An arginine on one helix of the target, a bacterial protein-tyrosine-phosphatase, marks one end of the site, where it pairs with a glutamate of the starting 65-residue minibinder. From there the site runs past histidine-bearing loops and an exposed strand to a cluster of phenylalanines. All structures and binding effects described here are computed, and none has been measured.

Target sequence: MQRTFFFELLKLGKIPVIVHPERNTFFAKDPNRLLPYLEMGCLTQLTAPSYLGRFGKEIQKTAKKMVKYNLVQMIASDAHGVERRSFCLKECYEQIAKDFNNEKVEQMKQVAKDLINGEQIHYPTYQAIKKKKFGLF

Starting binder sequence: MEKEEKYAQKLIKELQKLPKDDDDPEEWLDAILSLASEFPPEDDDLMAVVVKLPDGKLEIEVYRV

Backbone model:
């Protein structure tokens, strides 16, 4: 099973980064499936086009949910060339700040810095996505 | 050749075309993550994983979900 393999990577000092879980059916159908990987020390990374709606509304809805519950810690531009990547990242961060707050954007940038610098990762507090049950009265 | 290995070899080839990490580390990280995000494309059997090594280098690996 993949989780045991990732735990072995972490024991070797390697940090797995799961990319675009919002476009992977296994994770997109149940984003809470990311929680065991986060708990063991993996990172997850969202693509900016998914958040901005360029792959359609269903992927965008999933991406926004994953950001809301901190199930993704980093953003990649998914673009070619330095200028396009910088623009796509800026656009996505600005939209996340508008949808949520600046603190969430700064937390994502801090994770990227920690990863680059080889520092201990400061995970934003991630939470399971909760489904409301009918009949709570 | 299994799909995981085929995707991994494509990613390794493209990774070698990226700039070195000591020019602009944040741009380098985004370039690597963006490259990994292109593979596997729409197939839900596989996921790409960027692996940070202890020496600071990055690898891209592909796993079956």
């Amino acid at each position: 099973m993949q989780r045991t393999f990732f735990f072995e990577l972490l024991k070797l000092g390697k940090i797995p980064v799961i990319v675009h879980p919002e476009r992977n059916t296994f994770f997109a159908k149940d984003p809470n499936r990311l929680l065991p990987y986060l708990e063991m020390g993996c990172l997850t990374q969202l693509t900016a086009p998914s958040y901005l709606g360029r792959f359609g509304k269903e992927i965008q809805k999933t991406a926004k949910k994953m950001v809301k519950y901190n199930l993704v810690q980093m953003i990649a531009s998914d673009a070619h060339g330095v200028e396009r990547r910088s623009f796509c990242l800026k656009e996505c961060y600005e939209q996340i700040a508008k949808d949520f707050n600046n603190e969430k954007v700064e937390q994502m940038k801090q994770v990227a810095k920690d990863l680059i610098n080889g520092e201990q990762i400061h995970y934003p507090t991630y939470q399971a996505i909760k489904k409301k049950k009918f009949g709570l009265f | 050749m299994e799909k995981e290995e085929k995707y991994a070899q494509k990613l390794i080839k493209e990774l070698q075309k990226l700039p070195k990490d000591d020019d602009d580390p944040e741009e380098w990280l985004d370039a690597i993550l963006s490259l990994a995000s292109e593979f596997p494309p729409e197939d839900d059997d596989l996921m790409a994983v960027v692996v940070k090594l202890p020496d600071g280098k990055l690898e891209i690996e592909v796993y079956r979900v």

The binder's second helix lies across the target from I116 to H80, with binder E27 and D30 against that arginine, R85. Its first strand pairs with target I15 and V17, and its second strand ends by target Q2, F5 and F6. Each trial mutates the binder and is compared with the parent sequence, meaning the best design so far.

Trial 1, P40->I + K52->V, leaves predicted binding unchanged. In the loop after the second helix, I40 gains a backbone hydrogen bond to target H20, where proline had no steady contact. On the first strand, V52 keeps the backbone pairing with target I15 but loses the lysine's packing on I15 and its hydrogen bond to the backbone of target L115. The gains and losses may cancel.

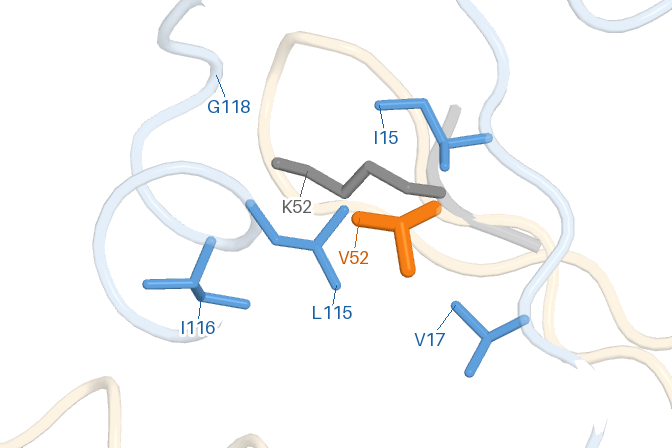
K52->V near target I15, L115 and I116, with the old side chain in gray, the new one in orange and target residues in blue. Each close-up shows one of several predicted models, with close polar atoms joined by dashes; a bond that most other predictions lack is treated as absent in the text.

With S37->M in trial 2, the design comes out level in the prediction. This serine in the second helix makes a backbone hydrogen bond to target R23, whereas methionine reaches out to pack on target H20, T47 and D78. There seems to be room for a long, flexible side chain, though filling it brings no advantage on this parent sequence.

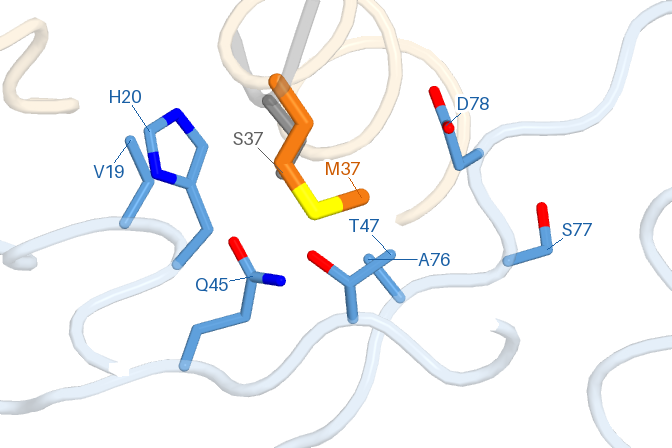
S37->M with target H20, T47 and D78.

Trial 3, L33->F + D44->H + V51->D, gives a predicted loss. The binder can no longer be placed reliably, so only the old contacts are known: helical L33 packs on target Q45, loop residue D44 grazes target N24 and T25, and V51 in the first strand packs on target K14. A ring may crowd position 33, and aspartate is a poor strand former, but the mutations cannot be separated.

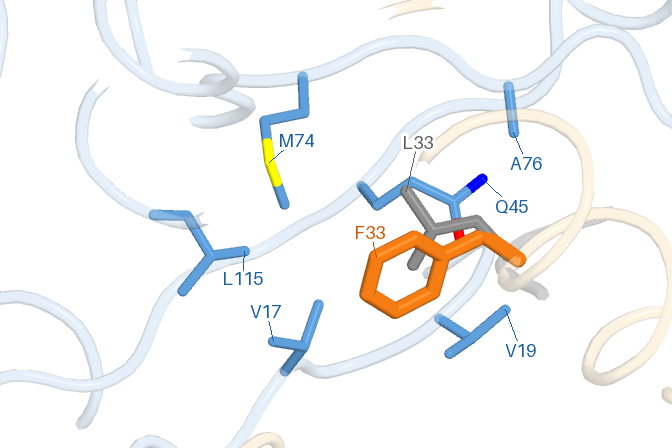
L33->F among target V17, V19, Q45 and A76.

For E38->K + P40->T in trial 4, predicted binding is unchanged. In the second helix, lysine removes a negative charge close to target D78 and keeps both the hydrogen bond and the packing with target H80. T40 in the adjoining loop adds packing on target V19 and H20. These changes look favorable, and the contacts do not explain the flat result.

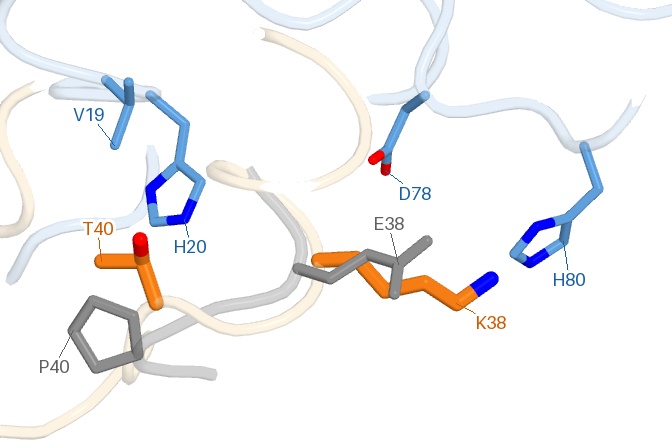
E38->K + P40->T beside target V19, H20, D78 and H80.

Trial 5, D44->E, makes no predicted difference. The longer side chain turns a glancing loop contact into a hydrogen bond with target T25. Such a bond at the rim probably competes with water and is worth little.

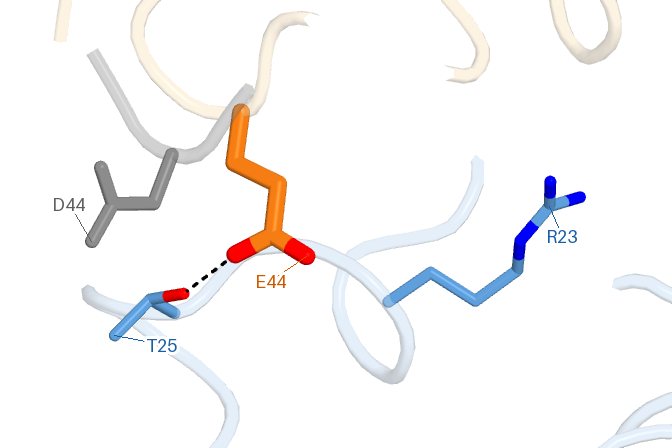
D44->E near target R23 and T25.

In trial 6, Y63->V is predicted to boost binding greatly. Tyrosine in the second strand packs on target Q2, F5 and F6, and valine retains the two phenylalanines. Binder E61 now reaches target F5, while binder M47 trades target F6 for I18. The likely explanation is that the bulky ring fits poorly against this helix and a slimmer side chain lets the sheet settle; valine also favors strands. The mutation is carried forward.

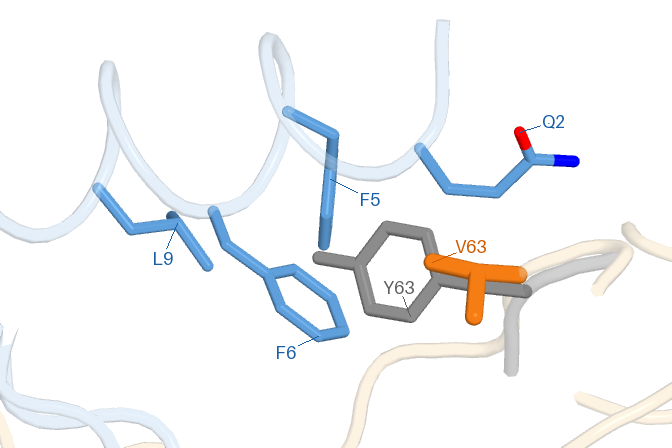
Y63->V against target Q2, F5, F6 and L9.

Trial 7 introduces P25->E, and predicted binding is unchanged. Either residue, early in the second helix, packs on target I116, so this contact apparently does not require the proline ring.

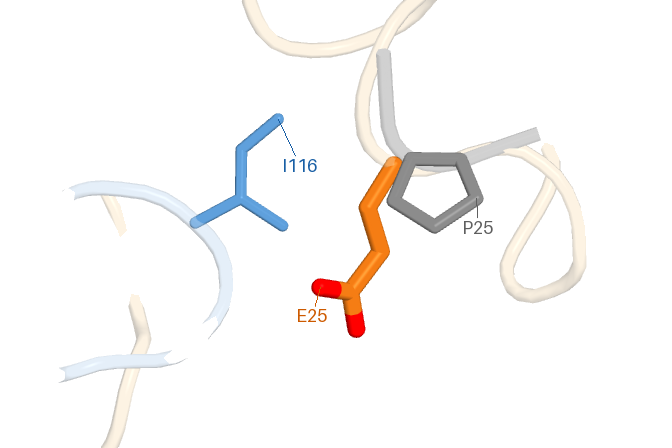
P25->E next to target I116.

Trial 8, E38->R + D44->P + V65->P, comes out ahead in the prediction. E38 only brushes target D78 and H80 in this parent sequence, whereas arginine packs on both and adds a backbone hydrogen bond with D78. Terminal P65 extends valine's packing on target F26 to F27, and P44 remains peripheral. A positive charge suits the acidic neighbor and proline can stack on aromatic rings, but none of the mutations is isolated, and lysine at 38 gave no gain in trial 4. All three join the parent sequence.

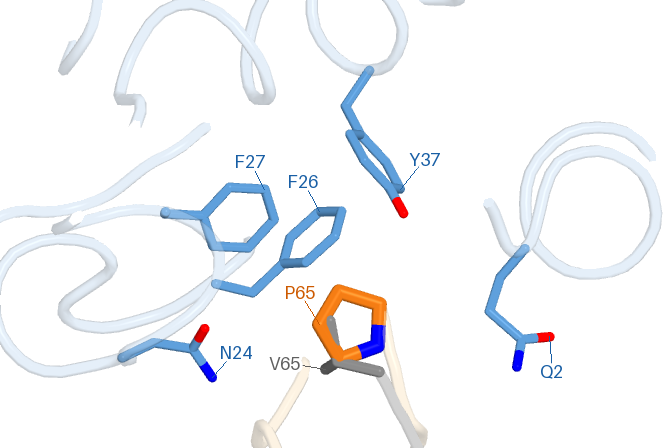
V65->P near target F26 and F27.

P25->E + S34->T + K52->H, in trial 9, produces a large predicted loss. No dependable bound structure emerges. In the parent sequence, helical S34 hydrogen-bonds to the backbone of target D78, and K52 pairs with target I15 while bonding to the backbone of target L115. Since P25->E was tolerated alone, suspicion falls on the branched threonine, the shorter-reaching histidine, or both.

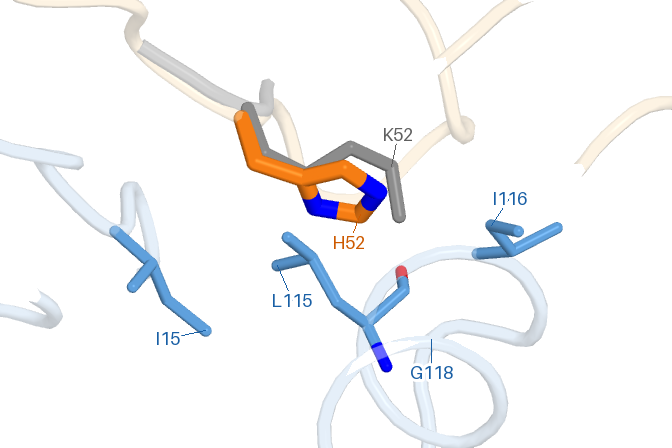
K52->H near target I15, L115 and I116.

With S37->M + L58->F in trial 10, predicted binding is improved. Methionine replaces serine's backbone hydrogen bond to target R23 with packing on target H20, R23 and F55, and keeps contact with D78. Position 58, in the second strand, has no steady target contact before or after. Because S37->M was neutral in trial 2, the gain may depend on the mutations acquired since, or on F58 acting within the binder's fold. Both mutations are kept.

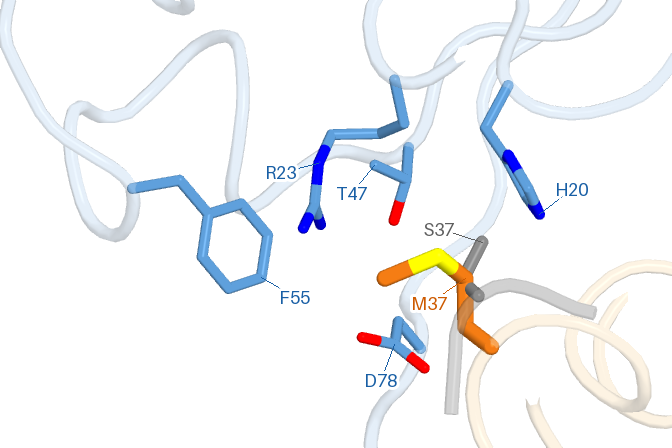
S37->M among target H20, R23, T47, F55 and D78.

Trial 11, S34->Y + M37->L + R38->H, falls far behind in the prediction. All three lie in the second helix. Y34 packs on target H80 but loses serine's bond to the D78 backbone, L37 no longer reaches target R23, and H38 bonds to the D78 backbone instead of H80. Farther along, binder L29 loses target A112 and L115, and binder D30 loses its bond to the backbone of target S77, suggesting that the helix as a whole sits less well.

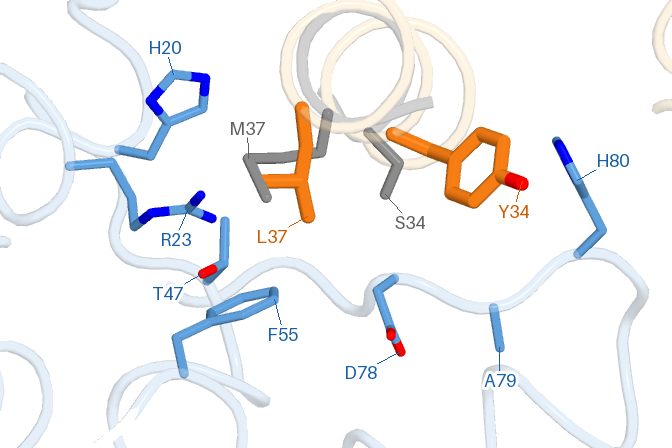
M37->L + S34->Y near target H20, F55, D78 and H80.

In trial 12, V63->K + R64->E is predicted to diminish binding sharply. K63 still packs on target F5 but not Q2, and E64 in the binder's tail loses the backbone hydrogen bond to Q2. Across the interface, binder L33 loses target V17 and binder M37 loses target R23 and F55. Loosening the tail may shift the whole binder, though this trial cannot say which mutation is responsible.

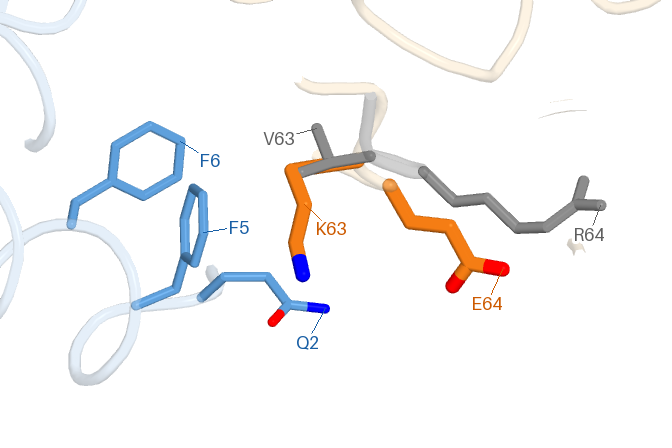
V63->K + R64->E beside target Q2, F5 and F6.

Trial 13 makes the single mutation S34->T, a large predicted loss. Threonine keeps the hydrogen bond to the backbone of target D78 and adds packing there, yet binder L33 again loses target V17 and M37 moves from target R23 and F55 to V19 and A76. The extra methyl group plausibly nudges the helix out of place, and branching next to the backbone is also unfavorable in helices. This could account for trial 9, and the bulkier tyrosine of trial 11 fits the pattern.

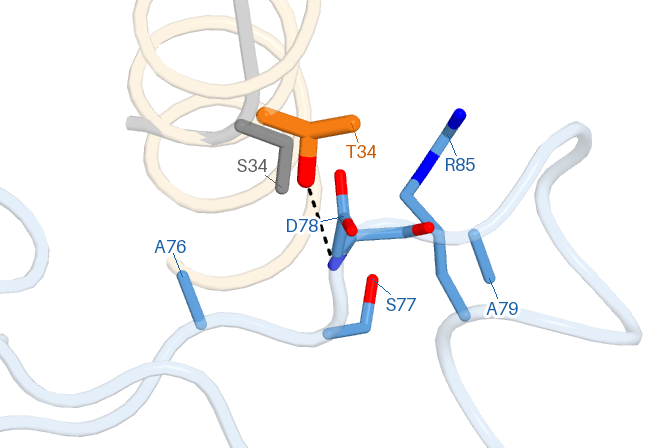
S34->T near target S77, D78 and A79.

For A48->G + K52->F + R64->E in trial 14, predicted binding is greatly reduced. On the first strand, G48 gains a backbone pairing with target V19, and F52 adds packing on target V17 but cannot make lysine's hydrogen bonds to the backbones of target L115 and I116. E64 again loses the bond to target Q2, and binder L33 and M37 lose the same partners as in trial 12. Any of the three mutations could contribute.

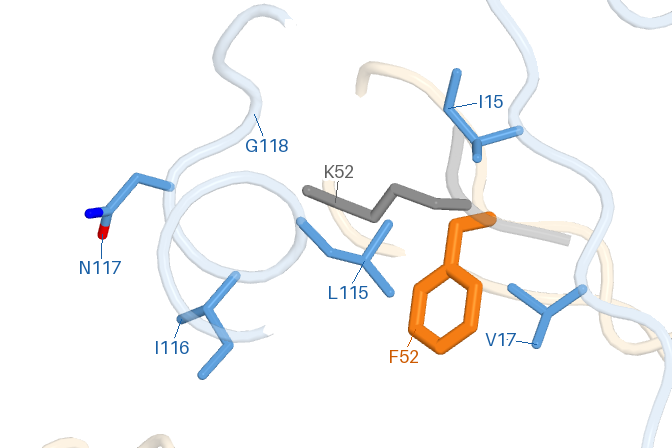
K52->F among target I15, V17, L115 and I116.

Trial 15, A48->G alone, comes out far behind in the prediction. Alanine and glycine both make only marginal contact with target V17 and V19, so the interface offers no explanation. Glycine's flexibility may weaken the binder's first strand, and this mutation could be enough to explain trial 14.

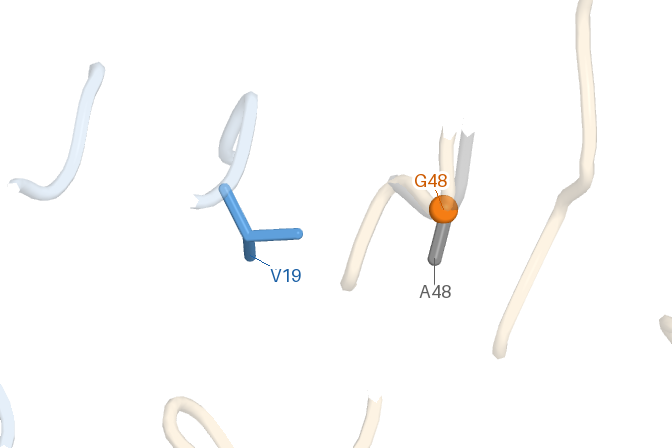
A48->G beside target V19.

V51->I in trial 16 leaves predicted binding where it was. Isoleucine preserves the first strand's packing on target K14 and also reaches target L9. Both side chains are branched, hydrophobic and suited to strands, which probably makes them interchangeable here.

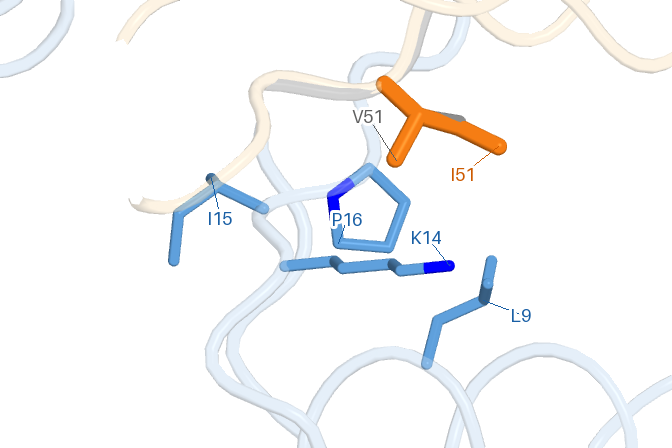
V51->I near target L9 and K14.

Trial 17, P25->E + V63->K, is neutral in the prediction. E25 still packs on target I116, and K63 packs on target Q2 and F5 as valine does, presumably through its hydrocarbon stem. The salt bridge from binder E59 to target K14 is lost. Tolerance of lysine here points to R64->E, alone or in combination with K63, as the problem in trial 12.

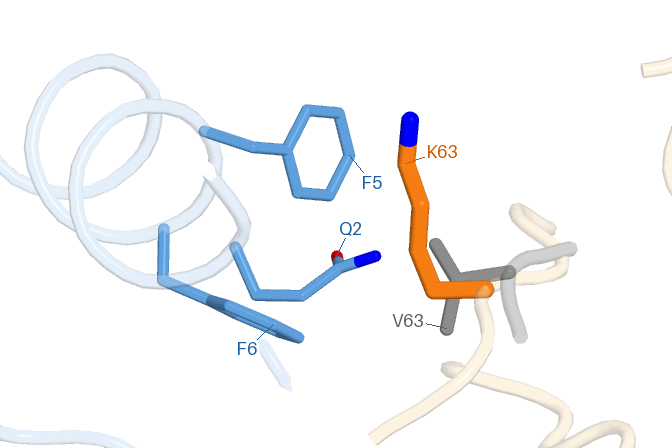
V63->K against target Q2, F5 and F6.

The best design is that of trial 10, which carries S37->M + E38->R + D44->P + L58->F + Y63->V + V65->P. It comes out far ahead of the start in the prediction, with a confidently modelled interface.

Final binder sequence: MEKEEKYAQKLIKELQKLPKDDDDPEEWLDAILSLAMRFPPEDPDLMAVVVKLPDGKFEIEVVRP

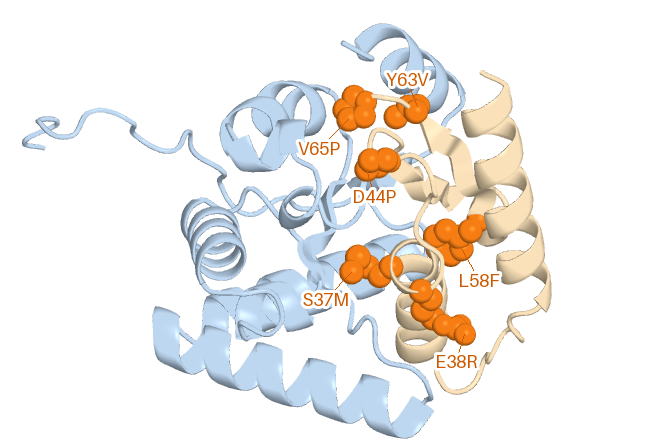
The whole final complex, with the target in pale blue, the binder in pale orange and side chains that differ from the start as orange spheres.

Against this target, the predictions favor a closely seated helix beside a well-formed, paired strand. In the helix, acidic E27 and D30 meet target R85, and leucines 29 and 33 cover the surface around target L115 and V17, though none of these was varied alone. Position 34 is best left as a small serine bonding to the backbone of target D78. The best design follows it with a long, flexible methionine at 37, reaching target H20 and F55, and arginine at 38 beside target H80, each adopted as part of a combination.

In the sheet, binder positions 50 and 52 pair with target V17 and I15. The predictions support alanine at 48, valine or isoleucine at 51, and a side chain slimmer than tyrosine at 63, against target F5; the change from tyrosine to valine gives the clearest predicted gain. Lysine at 52, arginine at 64 and proline at 65 are reasonable to retain, on less direct evidence, while positions 25 and 44 are more permissive. The things to avoid are branching or bulk at 34, glycine at 48, tyrosine at 63 and probably glutamate at 64.